# A nanobody against sporulation protein Cse60

The starting design is a nanobody (VHH) modelled with its CDR2 and CDR3 loops against a helix and a β-strand of sporulation protein Cse60, from an unclassified Candidatus Sumerlaeota. All structures here are computed, and calculation, not experiment, decides whether a change strengthens, weakens or maintains binding.

Target sequence: MNINDDDKIVVSILTAGDEASLEEKINNYLRNNPDKVLVAMQLEQVEYHARTGVVDFGLLVIMTMKIKK

Starting binder: QVQLVESGGGSVQAGGSLRLSCAASGKTSSIKSMGWFRQAPGKEREGVAALFVGFSFTYYADSVKGRFTVSLDNAKNTVYLQMNSLKPEDTALYYCAANTSRYVKILSDGGYDYWGQGTQVTVSA

Computed backbone of the complex, before any changes:
């Protein structure tokens, strides 16, 4: 049975509490996935609501990846 | 409208360095990300480096990673490409590009809304 690499799209969502932590997670993902190419990115700021009523902010990135041939 | 003007191109021997500049004017507050592209004669235009305005993430093509650095001077609305350890295969017309959407196709021609005229970089052996 032959298994071929096709143009497959994978979406990865990463979150962090600040820009530096998110950048580290993105770079770690890329390093750990050398078979994938980052083709698109969307960065969002998100709100987290604790039971205490405290509002925290975070970052979320949606990364669209393509698997290399 | 956004206008982009590249400068800083020239000729250099292999192993040398150049710094390209891209000055943005117009509705520059609408820019969400910027990138550098290059096109050698007879080849398709390829993405080189990208950055996001207001976020410290930068992304590089494998062929230039570790040699090229993209940066932004927000006060001057100018993005730079520092090119070190230049090789003859870096010879190309270099373009600056800008995107105004929160969604960006990284280092893809179709991911950028505005383009400069290009600046020539020639690296001799």
């Amino acid at each position: 049975m032959n298994i071929n690499d096709d143009d497959k799209i994978v979406v990865s969502i990463l979150t962090a509490g600040d820009e530096a932590s998110l950048e580290e997670k993105i770079n770690n993902y890329l390093r750990n996935n050398p078979d994938k190419v980052l083709v698109a990115m969307q960065l969002e700021q998100v709100e987290y609501h604790a039971r205490t009523g405290v509002v925290d902010f975070g970052l979320l990135v949606i990364m669209t990846m393509k698997i290399k041939k | 409208q956004v206008q982009l003007v590249e400068s800083g191109g020239g000729s250099v021997q292999a192993g040398g360095s150049l710094r390209l500049s891209c000055a943005a004017s117009g509705k520059t507050s609408s820019i969400k990300s910027m990138g550098w592209f290059r096109q050698a004669p007879g080849k398709e235009r390829e993405g080189v480096a990208a950055l996001f305005v207001g976020f410290s993430f930068t992304y590089y093509a494998d062929s230039v990673k570790g040699r090229f650095t993209v940066s932004l001077d927000n006060a001057k609305n100018t993005v730079y490409l520092q090119m070190n350890s230049l090789k003859p295969e870096d010879t190309a017309l270099y373009y600056c590009a800008a995107n105004t959407s929160r969604y960006v196709k990284i280092l893809s021609d179709g991911g950028y809304d505005y383009w400069g005229q290009g600046t020539q970089v020639t690296v001799s052996a």

Numbering is sequential along each chain, with no antibody scheme, and every substitution is in the binder.

In CDR2, F52, F55, F57 and Y59 cover a hydrophobic patch formed by target L22, I26, L30, L38, M41 and L43, while binder S56 hydrogen-bonds to target E23. CDR3 runs alongside the strand, with V104 and I106 making backbone hydrogen bonds to target M41 and V39. Binder Y103 rests on target A40, and binder R102 forms a salt bridge with target E44.

## 1. Positions 104 and 105

The mutant with V104->G and K105->V is inferior to the starting design by the score. Binder V104 packs against target M41 and pairs with its backbone, whereas binder K105 only grazes target V39 and A40. The mutant has no reliable pose. Glycine removes the packing and may loosen the strand pairing, though the valine could also contribute.

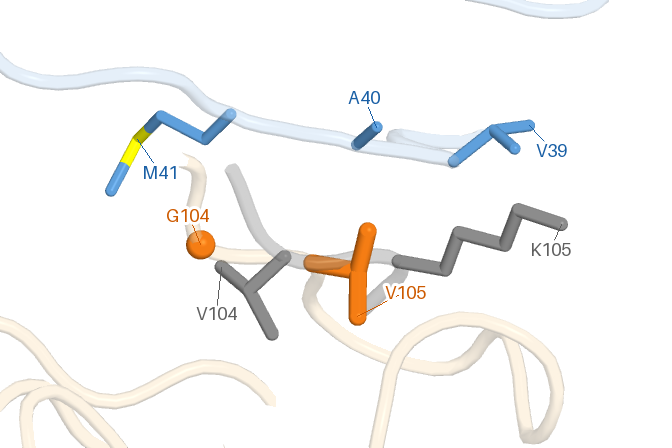
V104->G and K105->V beside target V39, A40 and M41, with old side chains in gray, new ones in orange and target residues in blue. These views use one predicted model apiece and draw its polar contacts as dashes; the discussion ignores those that don't recur across predictions.

## 2. Positions 54 and 105

G54->R with K105->I is computed to be about neutral, and the starting design stays. Both original residues are peripheral, with binder G54 just reaching target E19. Arginine could in principle pair with that glutamate, but the mutant's placement is too uncertain to tell.

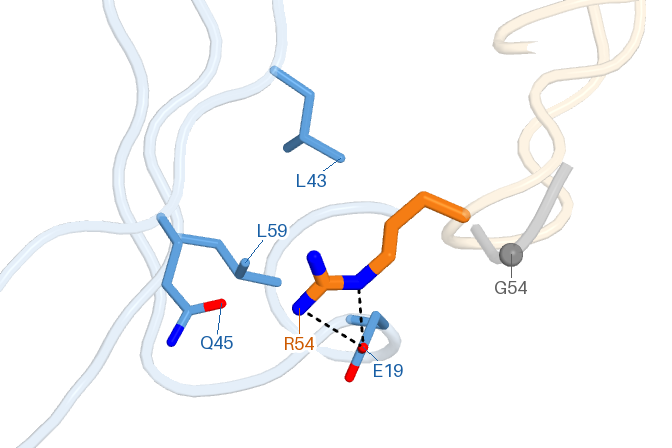
G54->R near target E19, L43, Q45 and L59.

## 3. Positions 55 and 106

Combining F55->I and I106->V gives a mutant that is far superior by the score and becomes the best design so far. Binder I55 keeps the phenylalanine's contacts with target E19 and L43 but gives up L22 and I26. Binder V106 releases target M41, retaining L38, V39, A40 and the backbone bond to V39. Elsewhere, binder Y103 gains packing on target Q42, and binder S56 loses its bond to target E23.

Smaller side chains may let both loops seat more comfortably, but the gain cannot be divided between the substitutions.

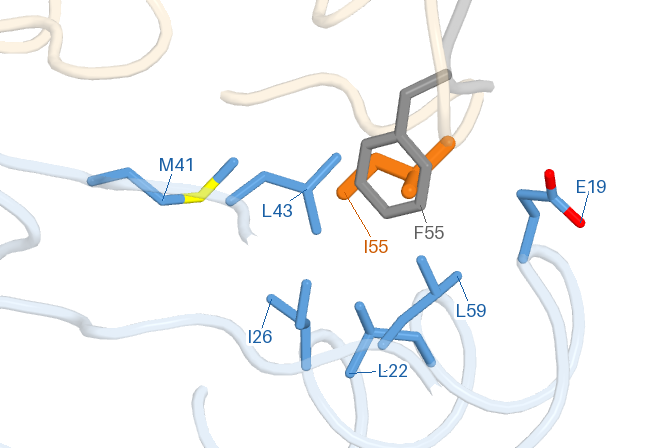
F55->I among target E19, L22, I26, M41, L43 and L59.

## 4. Positions 55 and 57

I55->R together with F57->A is computed to be highly unfavorable. In the best design so far, binder F57 spans target I26, N27, L30, L38 and M41. Alanine cannot cover that surface, and arginine brings a charge to where I55 meets target L43. Either could explain why no dependable pose emerges.

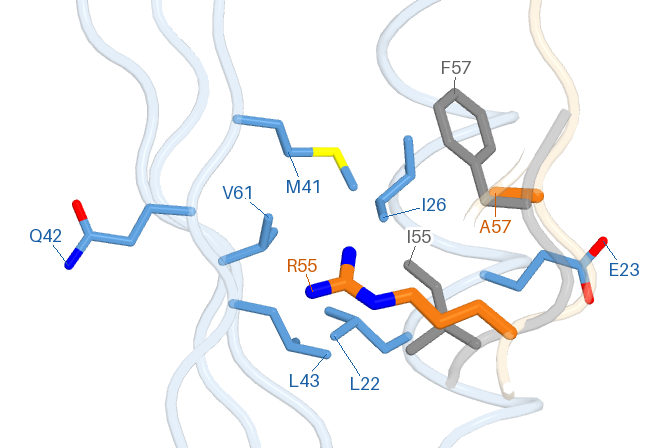
F57->A and I55->R laid onto the earlier design's pose, near target L22, E23, I26, M41 and L43.

## 5. Positions 102 and 104

With R102->I and V104->I, the mutant is inferior by the score. Binder R102 packs against target E44, forms a salt bridge with it and makes a backbone hydrogen bond to target L43; isoleucine keeps none of these. Binder I104 preserves the backbone bond to target M41, so position 102 is the likelier cause.

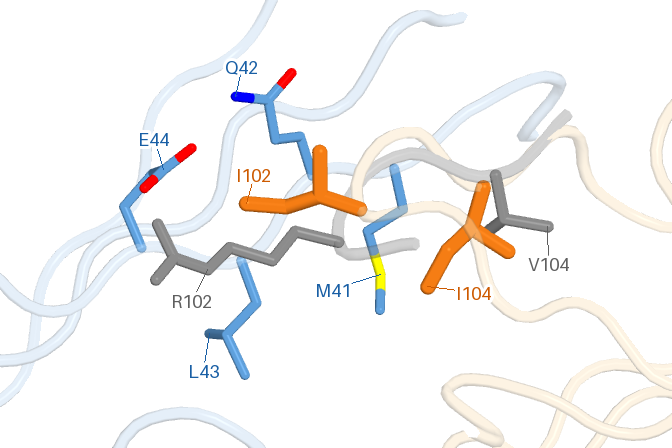
R102->I and V104->I along target M41, Q42, L43 and E44.

## 6. Positions 52 and 59

The pair F52->N and Y59->G is far inferior by the score. Binder F52 lies on target M41, while binder Y59 covers target L30 and L38 and hydrogen-bonds to the L38 backbone. The mutant cannot be placed with confidence, plausibly because two rings have been stripped from the hydrophobic patch.

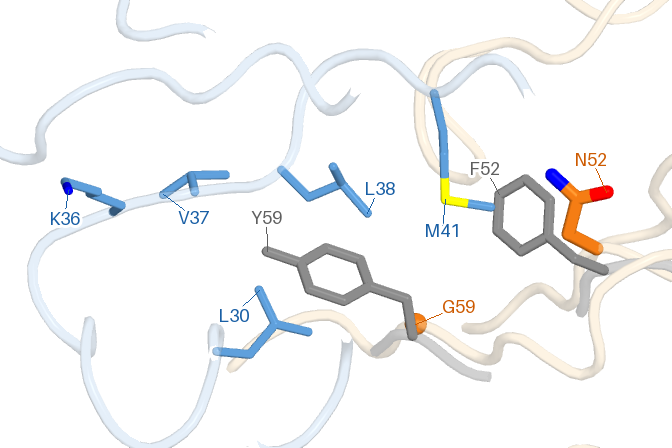
Y59->G and F52->N laid onto the earlier design's pose, near target L30, K36, V37, L38 and M41.

## 7. Positions 59 and 103

Introducing Y59->M and Y103->R is computed to be strongly unfavorable. Methionine is hydrophobic but lacks tyrosine's hydrogen-bonding hydroxyl, and arginine replaces the ring lying on target A40 and Q42 with a flexible, charged chain. The resulting pose is uncertain, leaving both explanations open.

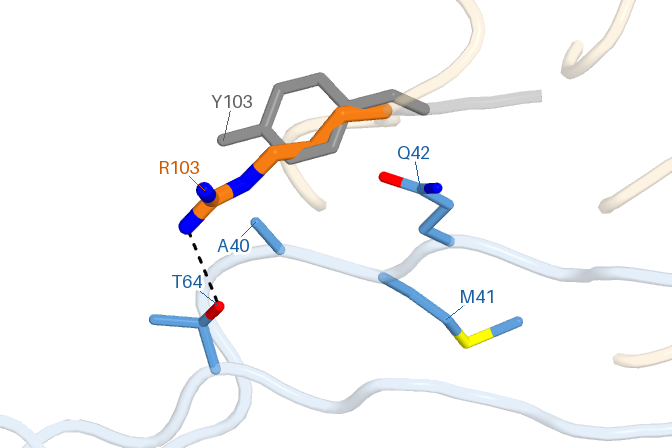
Y103->R near target A40, M41, Q42 and T64.

## 8. Positions 102 and 103

R102->T plus Y103->I proves inferior by the score. Binder T102 only brushes the strand, without arginine's bonds to target L43 and E44. Binder I103 still meets target Q42 but no longer A40. Both new residues are β-branched, which may fit this stretch poorly.

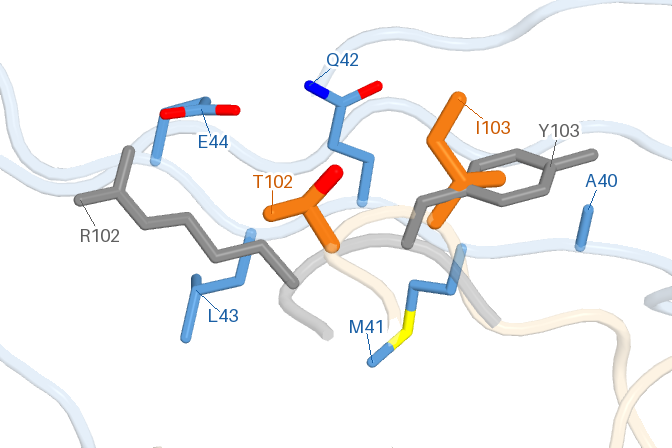
R102->T and Y103->I along target A40, M41, Q42, L43 and E44.

## 9. Positions 55 and 106

The substitutions I55->V and V106->I are computed to be very unfavorable, and no trustworthy pose results. One shortens the side chain touching target E19 and L43; the other restores the starting residue against target L38, V39 and A40. Each changes just one carbon, suggesting that at least one site is sensitive to size.

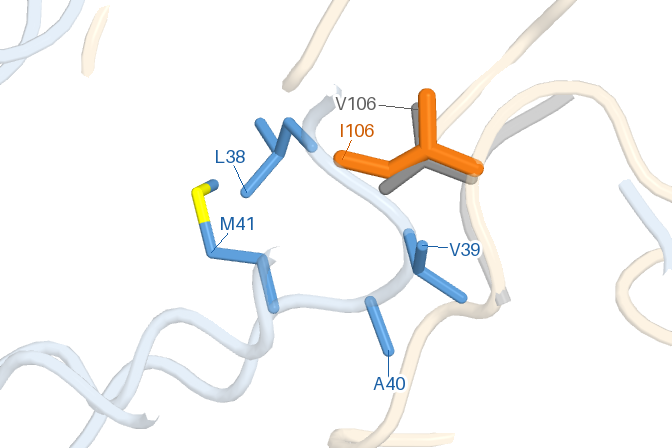
V106->I against target L38, V39, A40 and M41.

## 10. Positions 102 and 106

A mutant carrying R102->E and V106->L is far inferior by the score. Its binding mode is unresolved. Glutamate would face the like charge of target E44, and leucine adds bulk where valine fits against target L38, V39 and A40, so repulsion and crowding are both plausible.

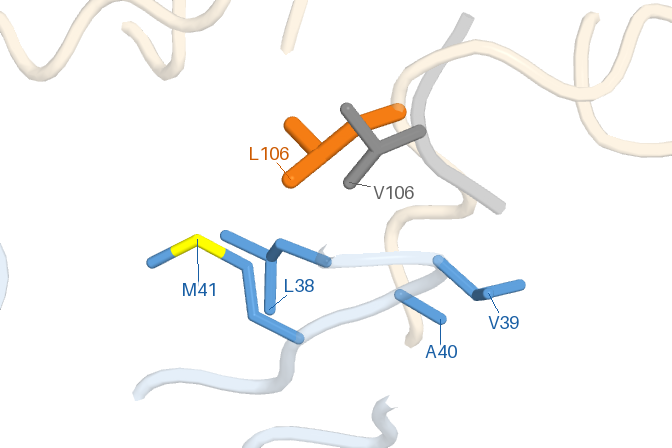
V106->L against target L38, V39, A40 and M41.

## 11. Positions 53 and 106

V53->T with V106->I is computed to be markedly unfavorable. Binder position 53 has no stable target contact either way, and I106 makes the same contacts as valine. Binder Y103 does lose its packing on target Q42, hinting at a shift in CDR3, but the contacts hardly explain so large a drop.

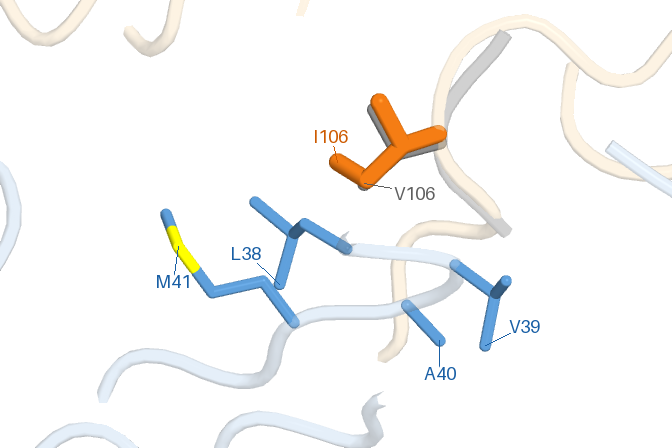
V106->I beside target L38, V39, A40 and M41.

## 12. Positions 56 and 102

The mutant with S56->G and R102->S is superior by the score and takes over as the best design so far. Binder position 56 only skims target E23, before and after. Binder S102 keeps the backbone bond to target L43 and exchanges the E44 salt bridge for a hydrogen bond.

The positive charge is therefore dispensable here. A short polar side chain may engage the glutamate with less loss of flexibility, although G56 may share the credit.

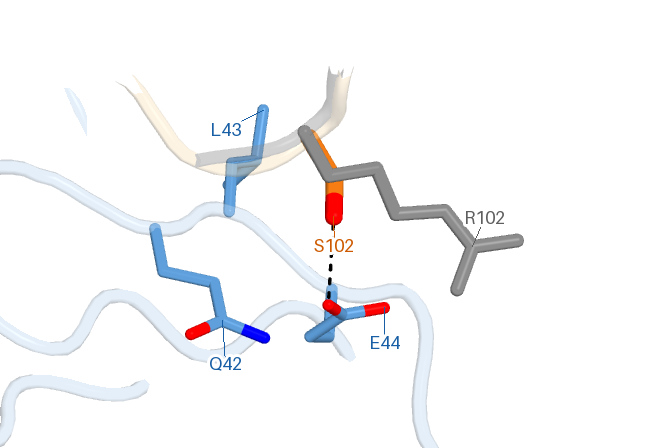
R102->S next to target Q42, L43 and E44.

## 13. Positions 57 and 103

Making F57->L and Y103->N yields a mutant far inferior by the score. Binder L57 reaches target I26 and M41 but misses N27, L30 and L38, and binder N103 keeps target Q42 without A40. Binder S102 also loses its bonds to target L43 and E44. Broad rings may help hold the whole interface in register.

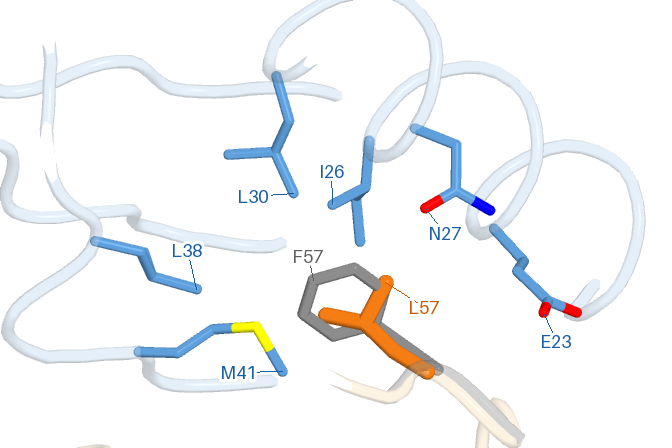
F57->L among target E23, I26, N27, L30, L38 and M41.

## 14. Positions 101 and 102

S101->R combined with S102->R is computed to be unfavorable. Binder position 101 makes no lasting target contact with either residue. Binder R102 regains the salt bridge to target E44 but lacks serine's backbone bond to L43. That trade appears costly, even though binder V104 picks up packing on target M41.

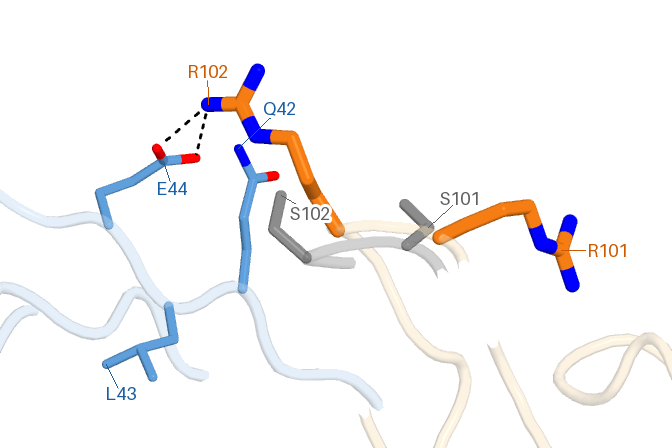
S101->R and S102->R near target Q42, L43 and E44.

## 15. Positions 105 and 106

By the score, K105->S with V106->I is far inferior. Binder position 105 remains marginal. I106 keeps the backbone bond to target V39, but its packing shifts from V39 to M41. Every return to isoleucine here has come with a large predicted loss, which implicates the extra carbon, although it is never tested alone.

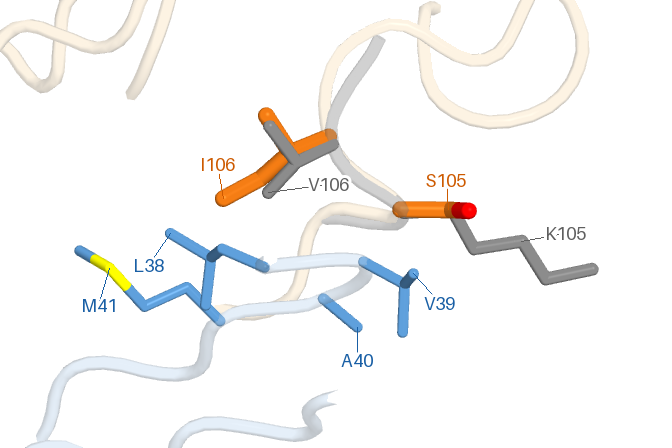
V106->I and K105->S along target L38, V39, A40 and M41.

## 16. Positions 59 and 102

Together, Y59->H and S102->G are computed to be unfavorable. The smaller ring of binder H59 still touches target L38 but loses L30 and the hydrogen bond to the L38 backbone. Binder G102 bonds to neither target L43 nor E44. Binder Y103 also leaves target Q42, and a salt bridge between binder framework D62 and target K68 disappears, suggesting a wider loosening.

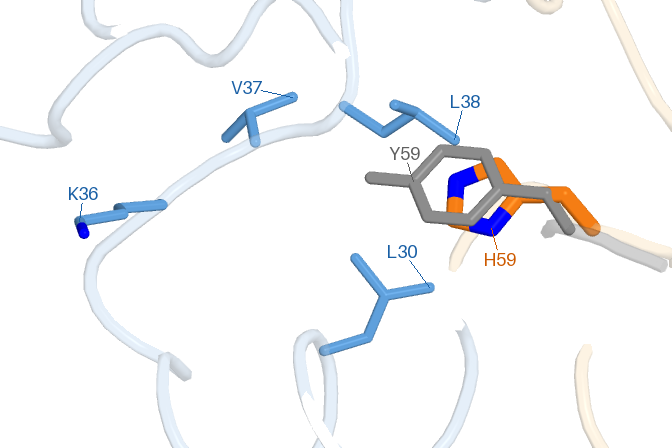
Y59->H near target L30, K36, V37 and L38.

## 17. Positions 54 and 105

G54->K with K105->E is computed to be favorable, making this mutant the best design so far. Where glycine offers almost nothing, binder K54 forms a salt bridge with target E19 and packs on target L43 and L59. Binder E105, like the lysine it replaces, scarcely meets target V39 and A40.

The new contacts point to K54, whose hydrocarbon stem and charged tip suit a hydrophobic edge beside an acid. It is not tested alone, however, and arginine here brought no gain in mutant 2, with a different background and partner substitution.

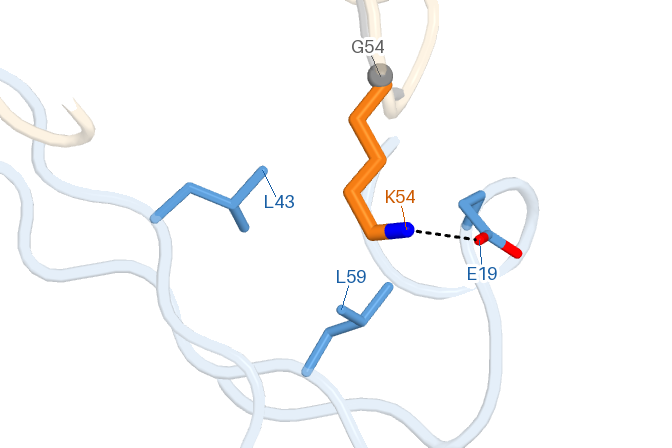
G54->K beside target E19, L43 and L59.

## 18. Positions 55 and 59

The mutant bearing I55->A and Y59->V is far inferior by the score and has no well-defined pose. Alanine probably falls short of target E19 and L43, while valine lacks tyrosine's reach across target L30 and L38 and its hydroxyl. Both ends of the CDR2 contact surface shrink at once.

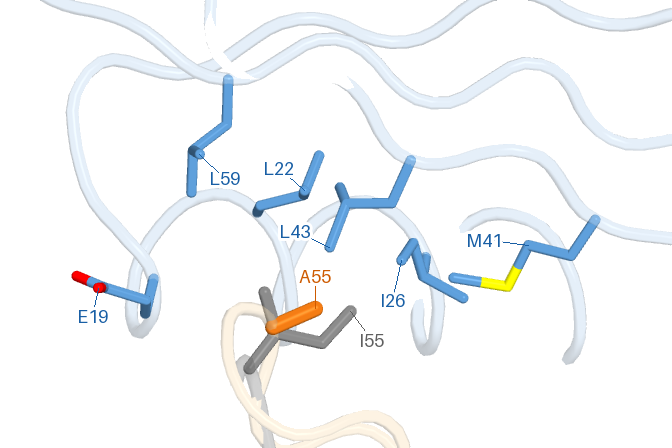
I55->A among target E19, L22, I26, M41, L43 and L59.

## 19. Positions 102 and 105

S102->R alongside E105->L is computed to be unfavorable. As in mutant 14, binder R102 makes the salt bridge with target E44 while the backbone bond to L43 is lost. Binder L105 adds no real packing on target V39 or A40. The repetition suggests that the backbone bond is worth more than the charge pair.

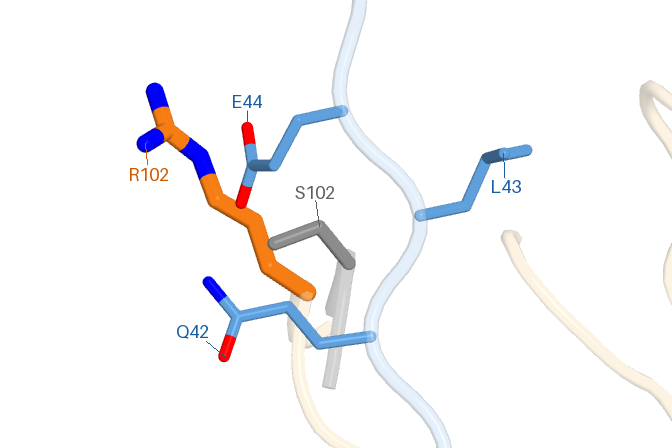
S102->R beside target Q42, L43 and E44.

## The final design and what the target wants

The best design overall is mutant 17, which carries G54->K, F55->I, S56->G, R102->S, K105->E and I106->V. It is far superior to the start by the score, and its interface is predicted with confidence.

Final binder: QVQLVESGGGSVQAGGSLRLSCAASGKTSSIKSMGWFRQAPGKEREGVAALFVKIGFTYYADSVKGRFTVSLDNAKNTVYLQMNSLKPEDTALYYCAANTSSYVEVLSDGGYDYWGQGTQVTVSA

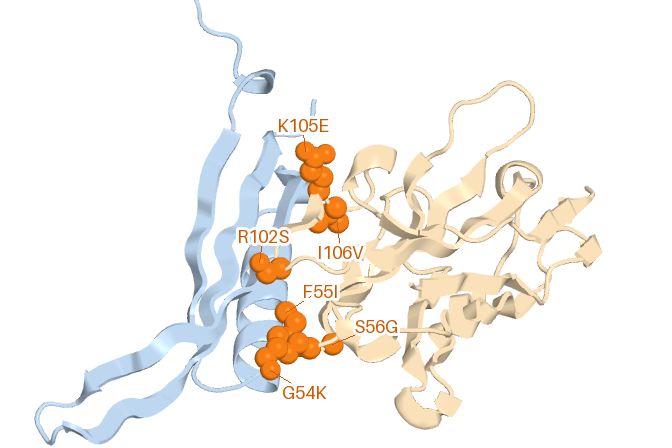
The whole final complex, with the target in pale blue, the binder in pale orange and side chains that differ from the start as orange spheres.

Substitutions were tested in pairs, so preferences at single positions are inferences. In CDR2, the predictions favor aromatic cover for target I26, L30, L38 and M41, supplied by binder F52, F57 and Y59, with the tyrosine also bonding to the L38 backbone. Near target E19 and L43, they favor a medium-sized isoleucine at binder position 55 and a lysine at 54.

In CDR3, they favor backbone pairing of binder 102, 104 and 106 with target L43, M41 and V39. That goes with a small hydrogen-bonding serine at 102 facing target E44, a tyrosine at 103 over target A40 and Q42, and compact valines at 104 and 106. Binder 56 and 105 make little direct contact. In the binder framework, D62 pairs with target K68, although K65 puts a like charge nearby.

The predictions argue against replacing the aromatic residues, shrinking binder 55 below isoleucine, enlarging 106 beyond valine, or putting anything at 102 that faces target E44 with a negative charge or gives up the backbone bond to L43.